Substitutions in a nanobody directed at an Actinoplanes ATPase domain

The target was a histidine kinase/HSP90-like ATPase domain-containing protein from Actinoplanes: MTPVLMRQWTIDDVHDLRILRAGLREEIVDADLFDPIAVVATEFATNVLRHGTPPATVRLLAEPGRLIVDVSDQDLVGEPQFGLRPRPMGEGGLGLFLVDTFAADCGWYRTERAKHTWASFPAPQ

The starting binder was a nanobody (VHH) of 113 residues: QVQLQESGGGLVQAGGSLRLSCAASGNPRSFRVLGWYRQAPGKEREFVAAIPYDGNTAYADSVKGRFTISRDNAKNTVYLQMNSLKPEDTAVYYCASLIGDYWGQGTQVTVSS

Predicted starting complex, target first:
């Protein structure tokens, strides 16, 4: 079953991160579910702002038993910097420690128009 | 509004220990996930540790096994116990809300050789 889009945000700069978090609070009432999602979504969007090509498009997706955050940017040249391996501090991927702790799973994929980074979170049905 | 107030920084010799505290006040929903960042002169601010209201803590690799983050929810206070300190740990340490735009003013930690 294809995940269902709950909501989407366009992040052009750091001021939009406040709007993203407020929107996530509206969509996710359970604080124990909101907290990890907000941390990871902020890290993904910030990574695009610092190391990618804004704007970032943040999508909140739902499927049975989990929520997914999917963040894309316009960086068609750079290699994805996400994965399960840690990177030294001061290089790309500064949020890997947070993603490893707060998300159940994560990964990346590329489309013809964008690079996508995603993370999933267990959610009640 | 959330206010974050750090304390406990200072000068310590390599191999020593310090304990930082961060008292949070204001809207509790805005400081459910708290953490520590640090910034050494000429470097970007970097993640150190984070603690959710309930659940697993996160640590940067450079501090795992030496630093411990903990919290006392009754006091709205988070702590960073720093053991086996190294000169490379010298930095201004900032308390932060990871789910908001709130930062403390920072506390200086200096580790001498």
């Amino acid at each position: 079953m294809t995940p269902v889009l709950m909501r989407q945000w366009t992040i052009d700069d750091v001021h939009d991160l406040r709007i993203l978090r407020a929107g996530l609070r509206e969509e996710i009432v359970d604080a124990d579910l909101f907290d990890p999602i907000a941390v990871v979504a902020t890290e993904f969007a910030t990574n695009v702002l610092r190391h990618g090509t804004p704007p970032a498009t943040v999508r909140l997706l739902a499927e049975p038993g989990r929520l997914i955050v999917d963040v894309s940017d316009q960086d068609l040249v750079g290699e994805p910097q996400f994965g399960l391996r840690p990177r030294p501090m001061g290089e790309g991927g500064l949020g890997l420690f947070l993603v490893d702790t707060f998300a159940a799973d994560c990964g990346w994929y590329r489309t013809e128009r964008a690079k996508h980074t995603w993370a999933s979170f267990p959610a009640p049905q | 509004q959330v206010q974050l107030q750090e304390s406990g920084g200072g000068l310590v010799q390599a191999g020593g220990s310090l304990r930082l505290s961060c008292a949070a006040s204001g809207n509790p929903r805005s400081f459910r996930v708290l953490g520590w960042y640090r910034q050494a002169p000429g470097k970007e601010r970097e993640f150190v540790a984070a603690i959710p209201y309930d659940g697993n803590t996160a640590y940067a690799d450079s501090v795992k096994g030496r630093f411990t983050i903990s919290r006392d929810n009754a006091k709205n206070t988070v702590y960073l116990q720093m053991n086996s300190l190294k000169p490379e740990d010298t930095a201004v340490y900032y308390c932060a809300s990871l789910i908001g735009d709130y930062w403390g003013q920072g506390t200086q930690v200096t580790v001498s050789s």

The site lay mainly on target helices, where a nonpolar surface (F34, A38, V39, F97, L98, F102) was bordered by acidic D32 and D35 and basic R18, R21 and R25. The binder met it with all three CDR loops and part of its framework. Residues were numbered sequentially along each chain, not by an antibody scheme. All structures and effects were computed rather than determined by experiment. Each variant was made from, and compared with, the reference, meaning the best design up to that point.

1. S30A in CDR1 was combined with P52L in CDR2. Binder S30 had grazed target R25, and P52 had rested on target F102. Relative to the starting design, the pair was predicted to favor complex formation strongly, and this variant became the reference. A30 made no steady contact, whereas L52 reached target P36 as well as F102. Binder N56 and A58 also settled onto F102, while binder D54 came near the like charge of target D32. Better burial of the F102 ring plausibly explained the gain, although neither substitution was tested alone.

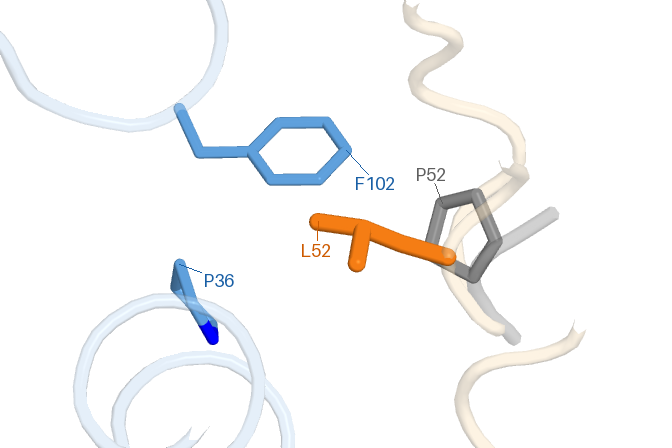
P52L beside target P36 and F102, with the old side chain in gray, the new one in orange and target residues in blue. Throughout, dashed lines are the polar contacts of just the one model drawn; the text follows the consensus of the predictions, so the two can differ.

2. L52I changed the branching of the CDR2 side chain that lay against target P36 and F102. Checked in silico, it looked like a major downgrade. The binder shifted, placing I52 on target F97 and T101. Binder N56 and A58 lost F102, and binder I99 lost target A38. Because isoleucine is as large and nonpolar as leucine, shape seemed responsible: a branch next to the backbone may have fitted this spot poorly.

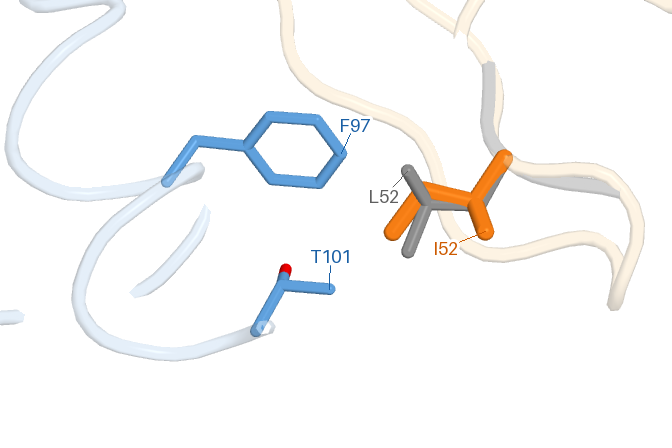
L52I with target F97 and T101, the old binder laid onto the new pose.

3. L52I was paired with L98Y in CDR3. Binder L52 had contacted target P36 and F102, and binder L98 had contacted target V39 and L98. Against the target, the pair made for a much worse predicted binder. The variant could not be placed with confidence, so no new contacts could be assigned. L52I had already been damaging alone, which left the effect of the bulkier tyrosine unknown.

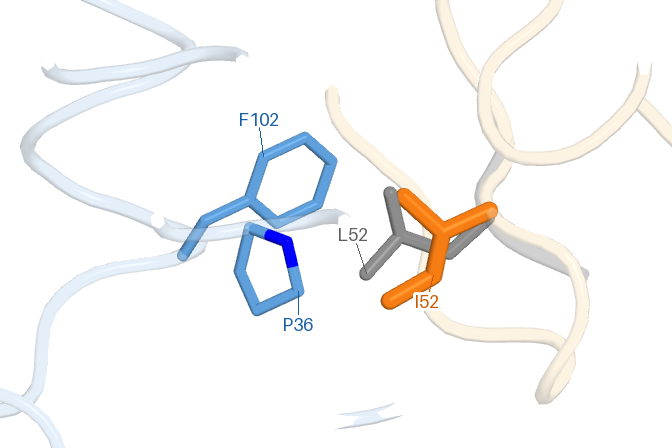
L52I near target P36 and F102, the variant laid onto the earlier design's pose.

4. T57P in CDR2 was combined with L98R in CDR3. Binder T57 had lightly touched target T101 and F102, while binder L98 had packed against target V39 and L98. Carrying these substitutions, the modelled complex appeared far less stable than the reference. P57 brushed only T101, and R98 traded the nonpolar contacts for a salt bridge with target E43. That bridge may have been poor compensation for the lost packing, but this variant alone could not separate the two substitutions.

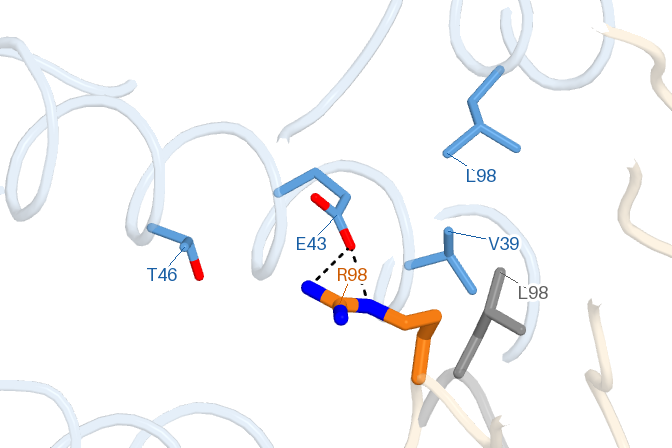
L98R among target V39, E43, T46 and L98.

5. I99N and G100R altered neighboring CDR3 positions. Binder I99 had packed against target F34, A38 and V39 and formed a backbone hydrogen bond to target R21, while G100 had only skimmed target R18. The variant was predicted to be much less able to bind. Its pose shifted, with N99 lying against R21 without the hydrogen bond and R100 against target T46. Losing a nonpolar side chain and a flexible glycine could each have unseated the loop.

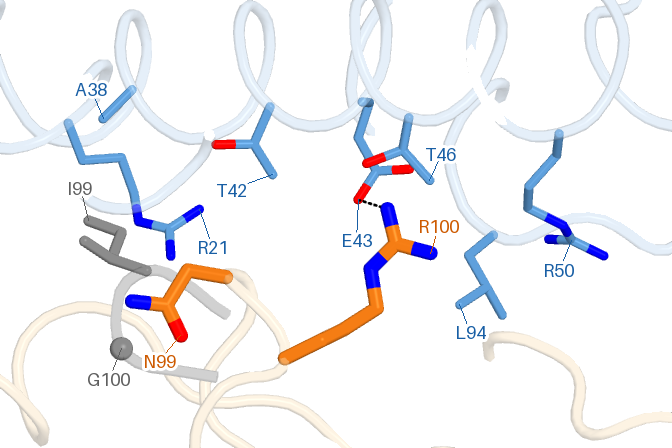
I99N and G100R with surrounding target residues, including R21, A38, E43 and T46.

6. L52V shortened the CDR2 side chain that contacted target P36 and F102. Relative to the reference, it was predicted to disfavor complex formation strongly, and no reliable binding arrangement emerged. Valine branches next to the backbone, as isoleucine does, and has less reach than leucine. The result again suggested that nonpolar character alone was insufficient here.

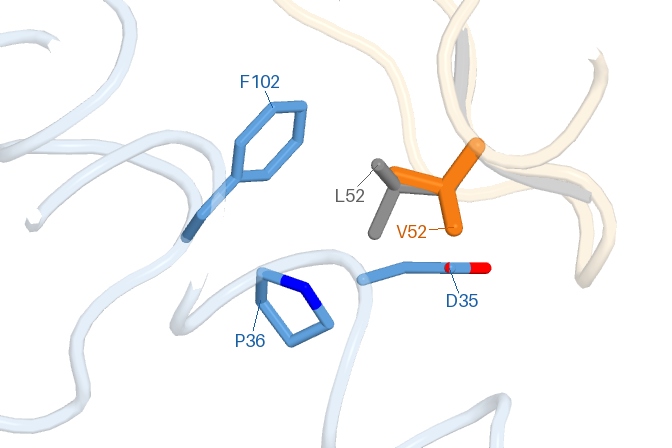
L52V near target D35, P36 and F102, the variant laid onto the earlier design's pose.

7. L52N and L98I replaced the binder leucines that packed on target P36 and F102 and on target V39 and L98, respectively. In silico, the pair looked like a large step down. The binder adopted a different pose, in which N52 lay against target F97 and T101 and hydrogen-bonded to the latter. I98 only grazed target V39 and L94. Asparagine resembles leucine in outline, but its polar amide probably suited the F102 surface poorly. The share due to L98I was unresolved.

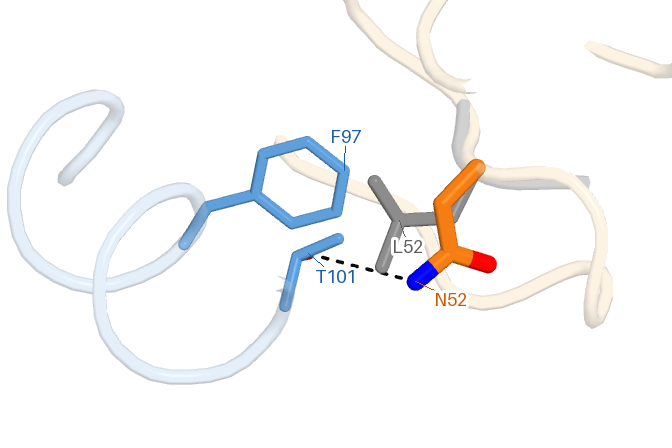
L52N with target F97 and T101, the old binder laid onto the new pose.

8. R32M replaced the CDR1 arginine that formed salt bridges with target D32 and D35 and also packed against D35. It made for a far worse predicted binder, with no dependable placement on the target. Methionine keeps a long, flexible chain but lacks the charge and hydrogen-bond donors of arginine, which suggested that this acidic patch required more than packing.

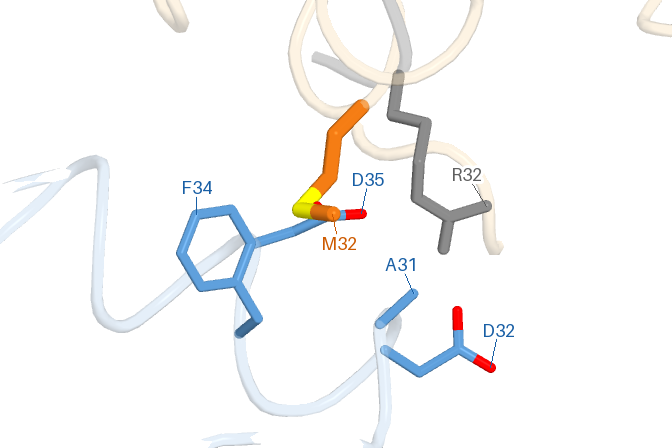
R32M near target A31, D32, F34 and D35, the variant laid onto the earlier design's pose.

9. R32T was combined with L52A. Binder R32 had paired with target D32 and D35, and L52 had covered target P36 and F102. With these smaller side chains, the modelled complex appeared much less stable than the reference. The binder sat differently, with T32 on target F102 and A52 on target F97. Removing both the charge pairing and the nonpolar bulk probably left too little to hold the original orientation.

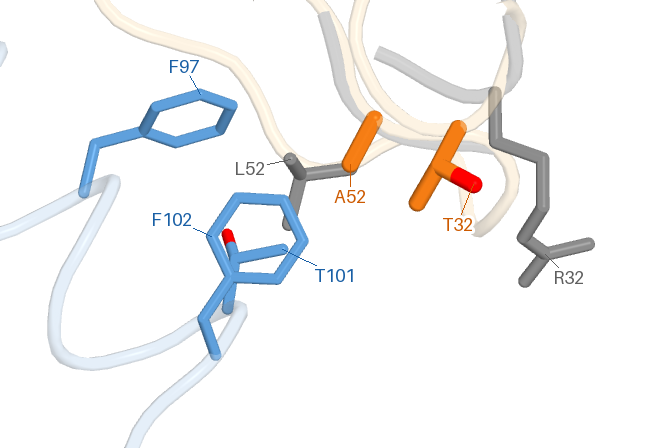
R32T and L52A with target F97, T101 and F102, the old binder laid onto the new pose.

10. T57P was tested alone, at the CDR2 position that lightly touched target T101 and F102. The variant was predicted to be better able to bind, and it became the reference. P57 kept the same light contacts. Binder L52 no longer packed on target P36, and binder D54 was no longer close to target D32. Proline may have stiffened the loop or eased that repulsion, although the contacts did not establish a cause. The result pointed to L98R as the source of the loss in variant 4.

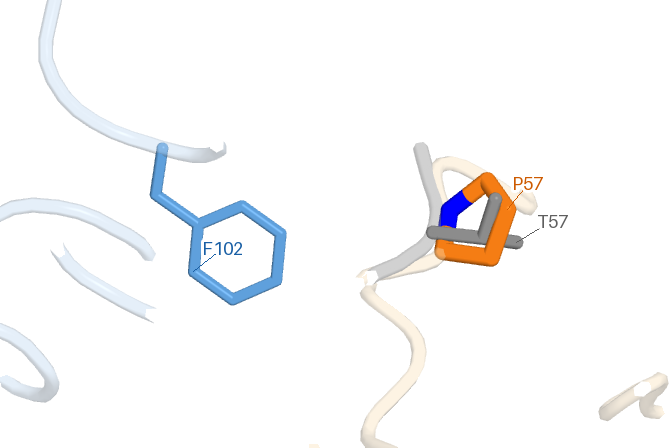
T57P beside target F102.

11. V33P placed a proline in CDR1, where valine had packed against target D35 and V39. Relative to the new reference, it was predicted to disfavor complex formation strongly, and no trustworthy pose was obtained. Proline restricts the backbone and removes its amide hydrogen, so it may have disturbed both this packing and the placement of the adjacent binder R32.

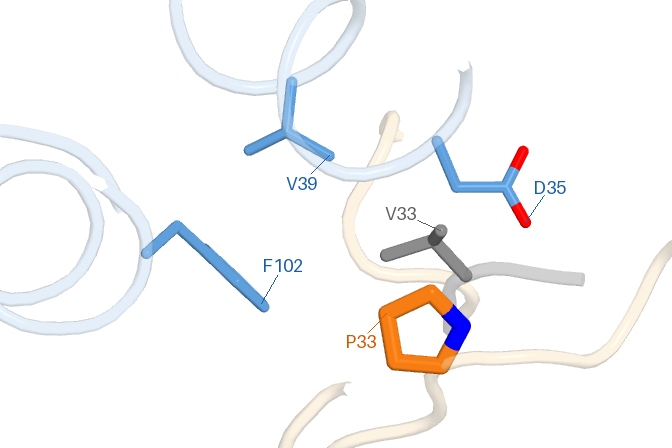
V33P near target D35, V39 and F102.

12. R32E reversed the charge of the binder residue that bridged to target D32 and D35. Checked in silico, it looked like a severe downgrade, and the position of the binder on the target was left uncertain. A carboxylate facing the aspartates would be expected to turn attraction into repulsion.

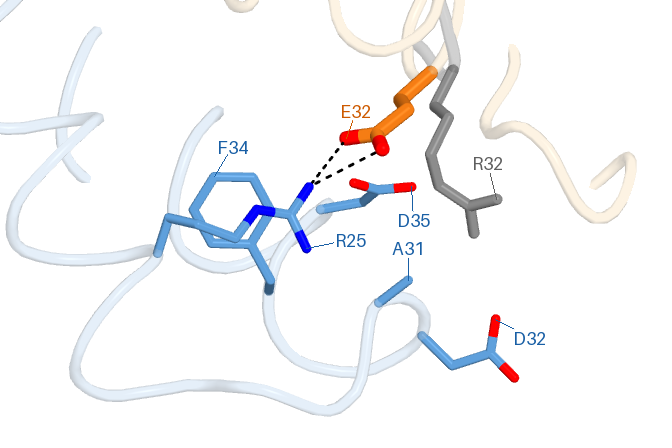
R32E near target R25, A31, D32, F34 and D35.

13. R32D put a shorter acidic side chain in place of the same arginine, the partner of target D32 and D35. It made for a much worse predicted binder. The new aspartate held no steady contact, and binder D54 again lay near target D32. Farther away, binder A58 lost target L98 and binder L98 lost target V39. Losing the salt bridges thus seemed to loosen the nonpolar part of the interface too.

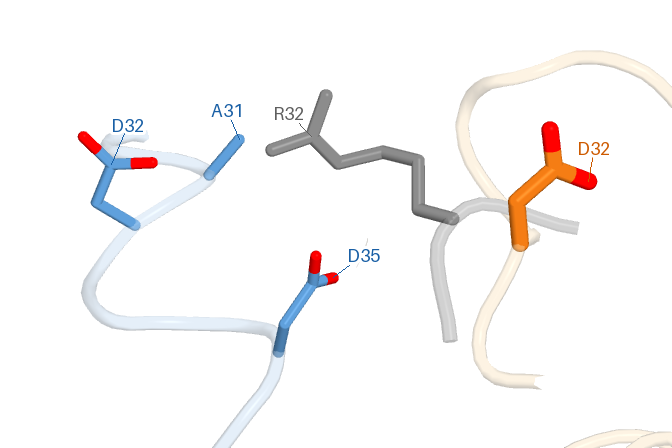
R32D with target A31, D32 and D35.

14. L52S introduced a small polar residue where binder leucine packed on target F102. Carrying it, the modelled complex appeared far less stable than the reference. The binder took a different pose, with S52 against target F97. Isoleucine, asparagine and alanine had also ended up on F97, consistent with leucine's size, shape and nonpolar character together holding CDR2 over F102.

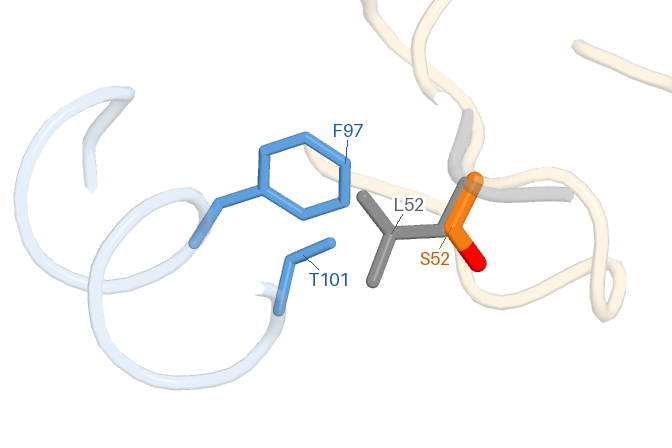
L52S with target F97 and T101, the old binder laid onto the new pose.

15. L98H and I99R were introduced together in CDR3. Binder L98 had packed on target V39 and L98, and I99 on target A38 and V39, with its backbone hydrogen-bonded to target R21. The variant was predicted to be far less able to bind. In a shifted pose, H98 kept V39 and hydrogen-bonded to target E43, and binder L52 regained target P36. R99 lay against target T42 and the like-charged R21. Repulsion and lost nonpolar packing probably both contributed, and, as in variant 4, reaching E43 did not make up the loss.

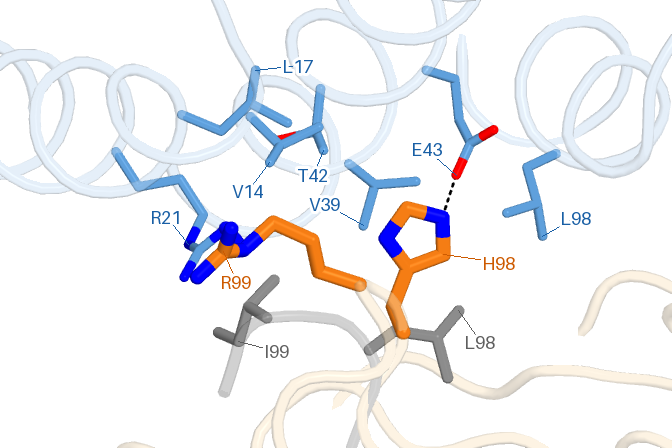
L98H and I99R with target residues including R21, V39, T42, E43 and L98, the old binder laid onto the new pose.

16. R32H placed an imidazole ring at the CDR1 position that formed salt bridges with target D32 and D35. It was predicted to disfavor complex formation, though less severely than the other substitutions there. H32 packed against D35 and hydrogen-bonded to it, and binder D101 gained a salt bridge with target R18. Histidine, being shorter and mostly uncharged, apparently preserved only part of the role of arginine.

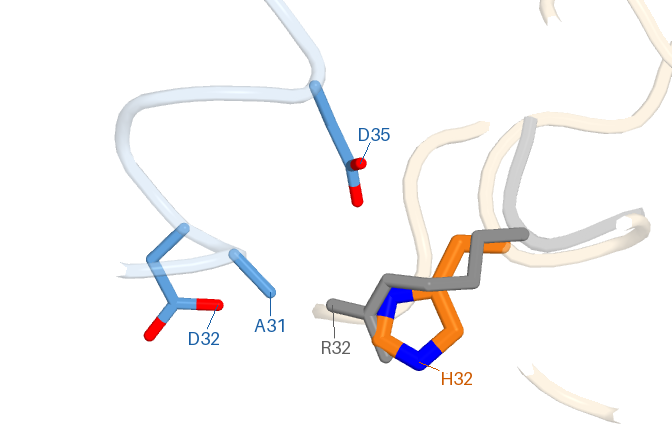
R32H with target A31, D32 and D35.

17. P57Q in CDR2 was combined with D101Y in CDR3. Binder P57 had lightly touched target T101 and F102, and binder D101 had grazed target R21. In silico, the pair looked like a substantial downgrade. The pose changed, leaving Y101 on target R21 and T42 and Q57 just touching target F97. The variant gave up both the favorable proline and a negative charge near the target's arginines, and either loss could have mattered.

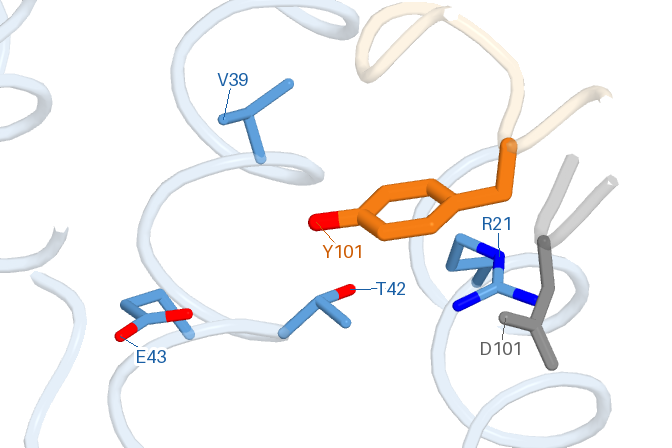
D101Y with target R21, V39, T42 and E43.

18. F31I in CDR1 was combined with I99L in CDR3. Binder F31 had made no steady target contact, while I99 had packed on target A38 and V39 and hydrogen-bonded through its backbone to target R21. The pair made for a better predicted binder and became the reference. L99 kept the hydrogen bond and packed on target F34 instead. I31 made no steady contact, but nearby binder R29 now packed against target R25. A better fit at position 99 or an indirect adjustment of CDR1 could have explained the gain, as neither substitution was isolated.

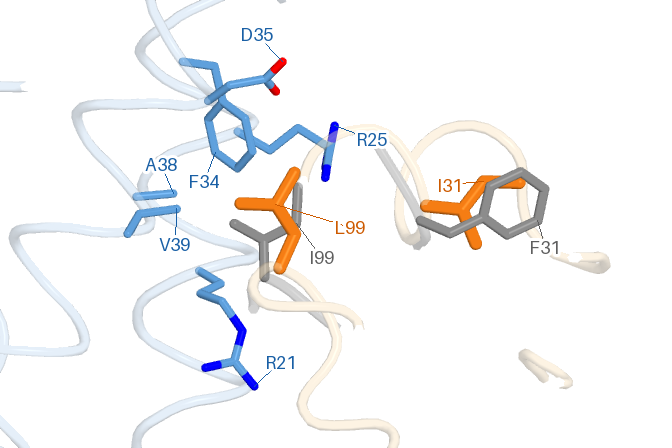
F31I and I99L with target R21, R25, F34, D35, A38 and V39.

Variant 18 was the best design overall. It carried S30A, F31I, P52L, T57P and I99L, had a confidently modelled interface and was predicted to bind far better than the starting design.

Its sequence was: QVQLQESGGGLVQAGGSLRLSCAASGNPRAIRVLGWYRQAPGKEREFVAAILYDGNPAYADSVKGRFTISRDNAKNTVYLQMNSLKPEDTAVYYCASLLGDYWGQGTQVTVSS

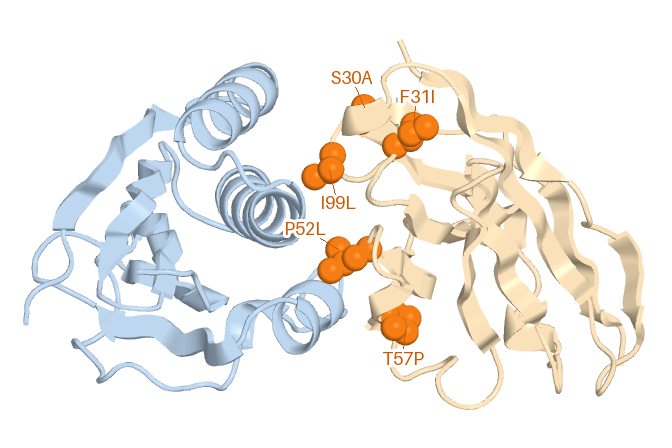
The whole final complex, with the target in pale blue, the binder in pale orange and side chains that differ from the start as orange spheres.

For this target, the predictions favored a nonpolar interface with a positive charge at its acidic edge. Binder position 32 called for arginine, to pair with target D32 and D35, with valine beside it at 33 against target D35 and V39. Position 52 called for leucine on target F102, supported by binder N56 and A58, and proline was preferred to threonine at 57. In CDR3, the favored arrangement had leucine at 98 against target V39 and L98, and leucine or isoleucine at 99, with its backbone hydrogen-bonded to target R21. Framework residues F47, A60 and D61 covered target F97 but were never varied.

The predictions argued against neutral or acidic residues at binder position 32, proline at 33, and smaller, polar or beta-branched replacements for leucine at 52. Polar or charged residues at 98 and 99 also fared poorly, although they were tested only in combinations. New hydrogen bonds or salt bridges were not predicted to help in any variant that gave up the existing nonpolar packing.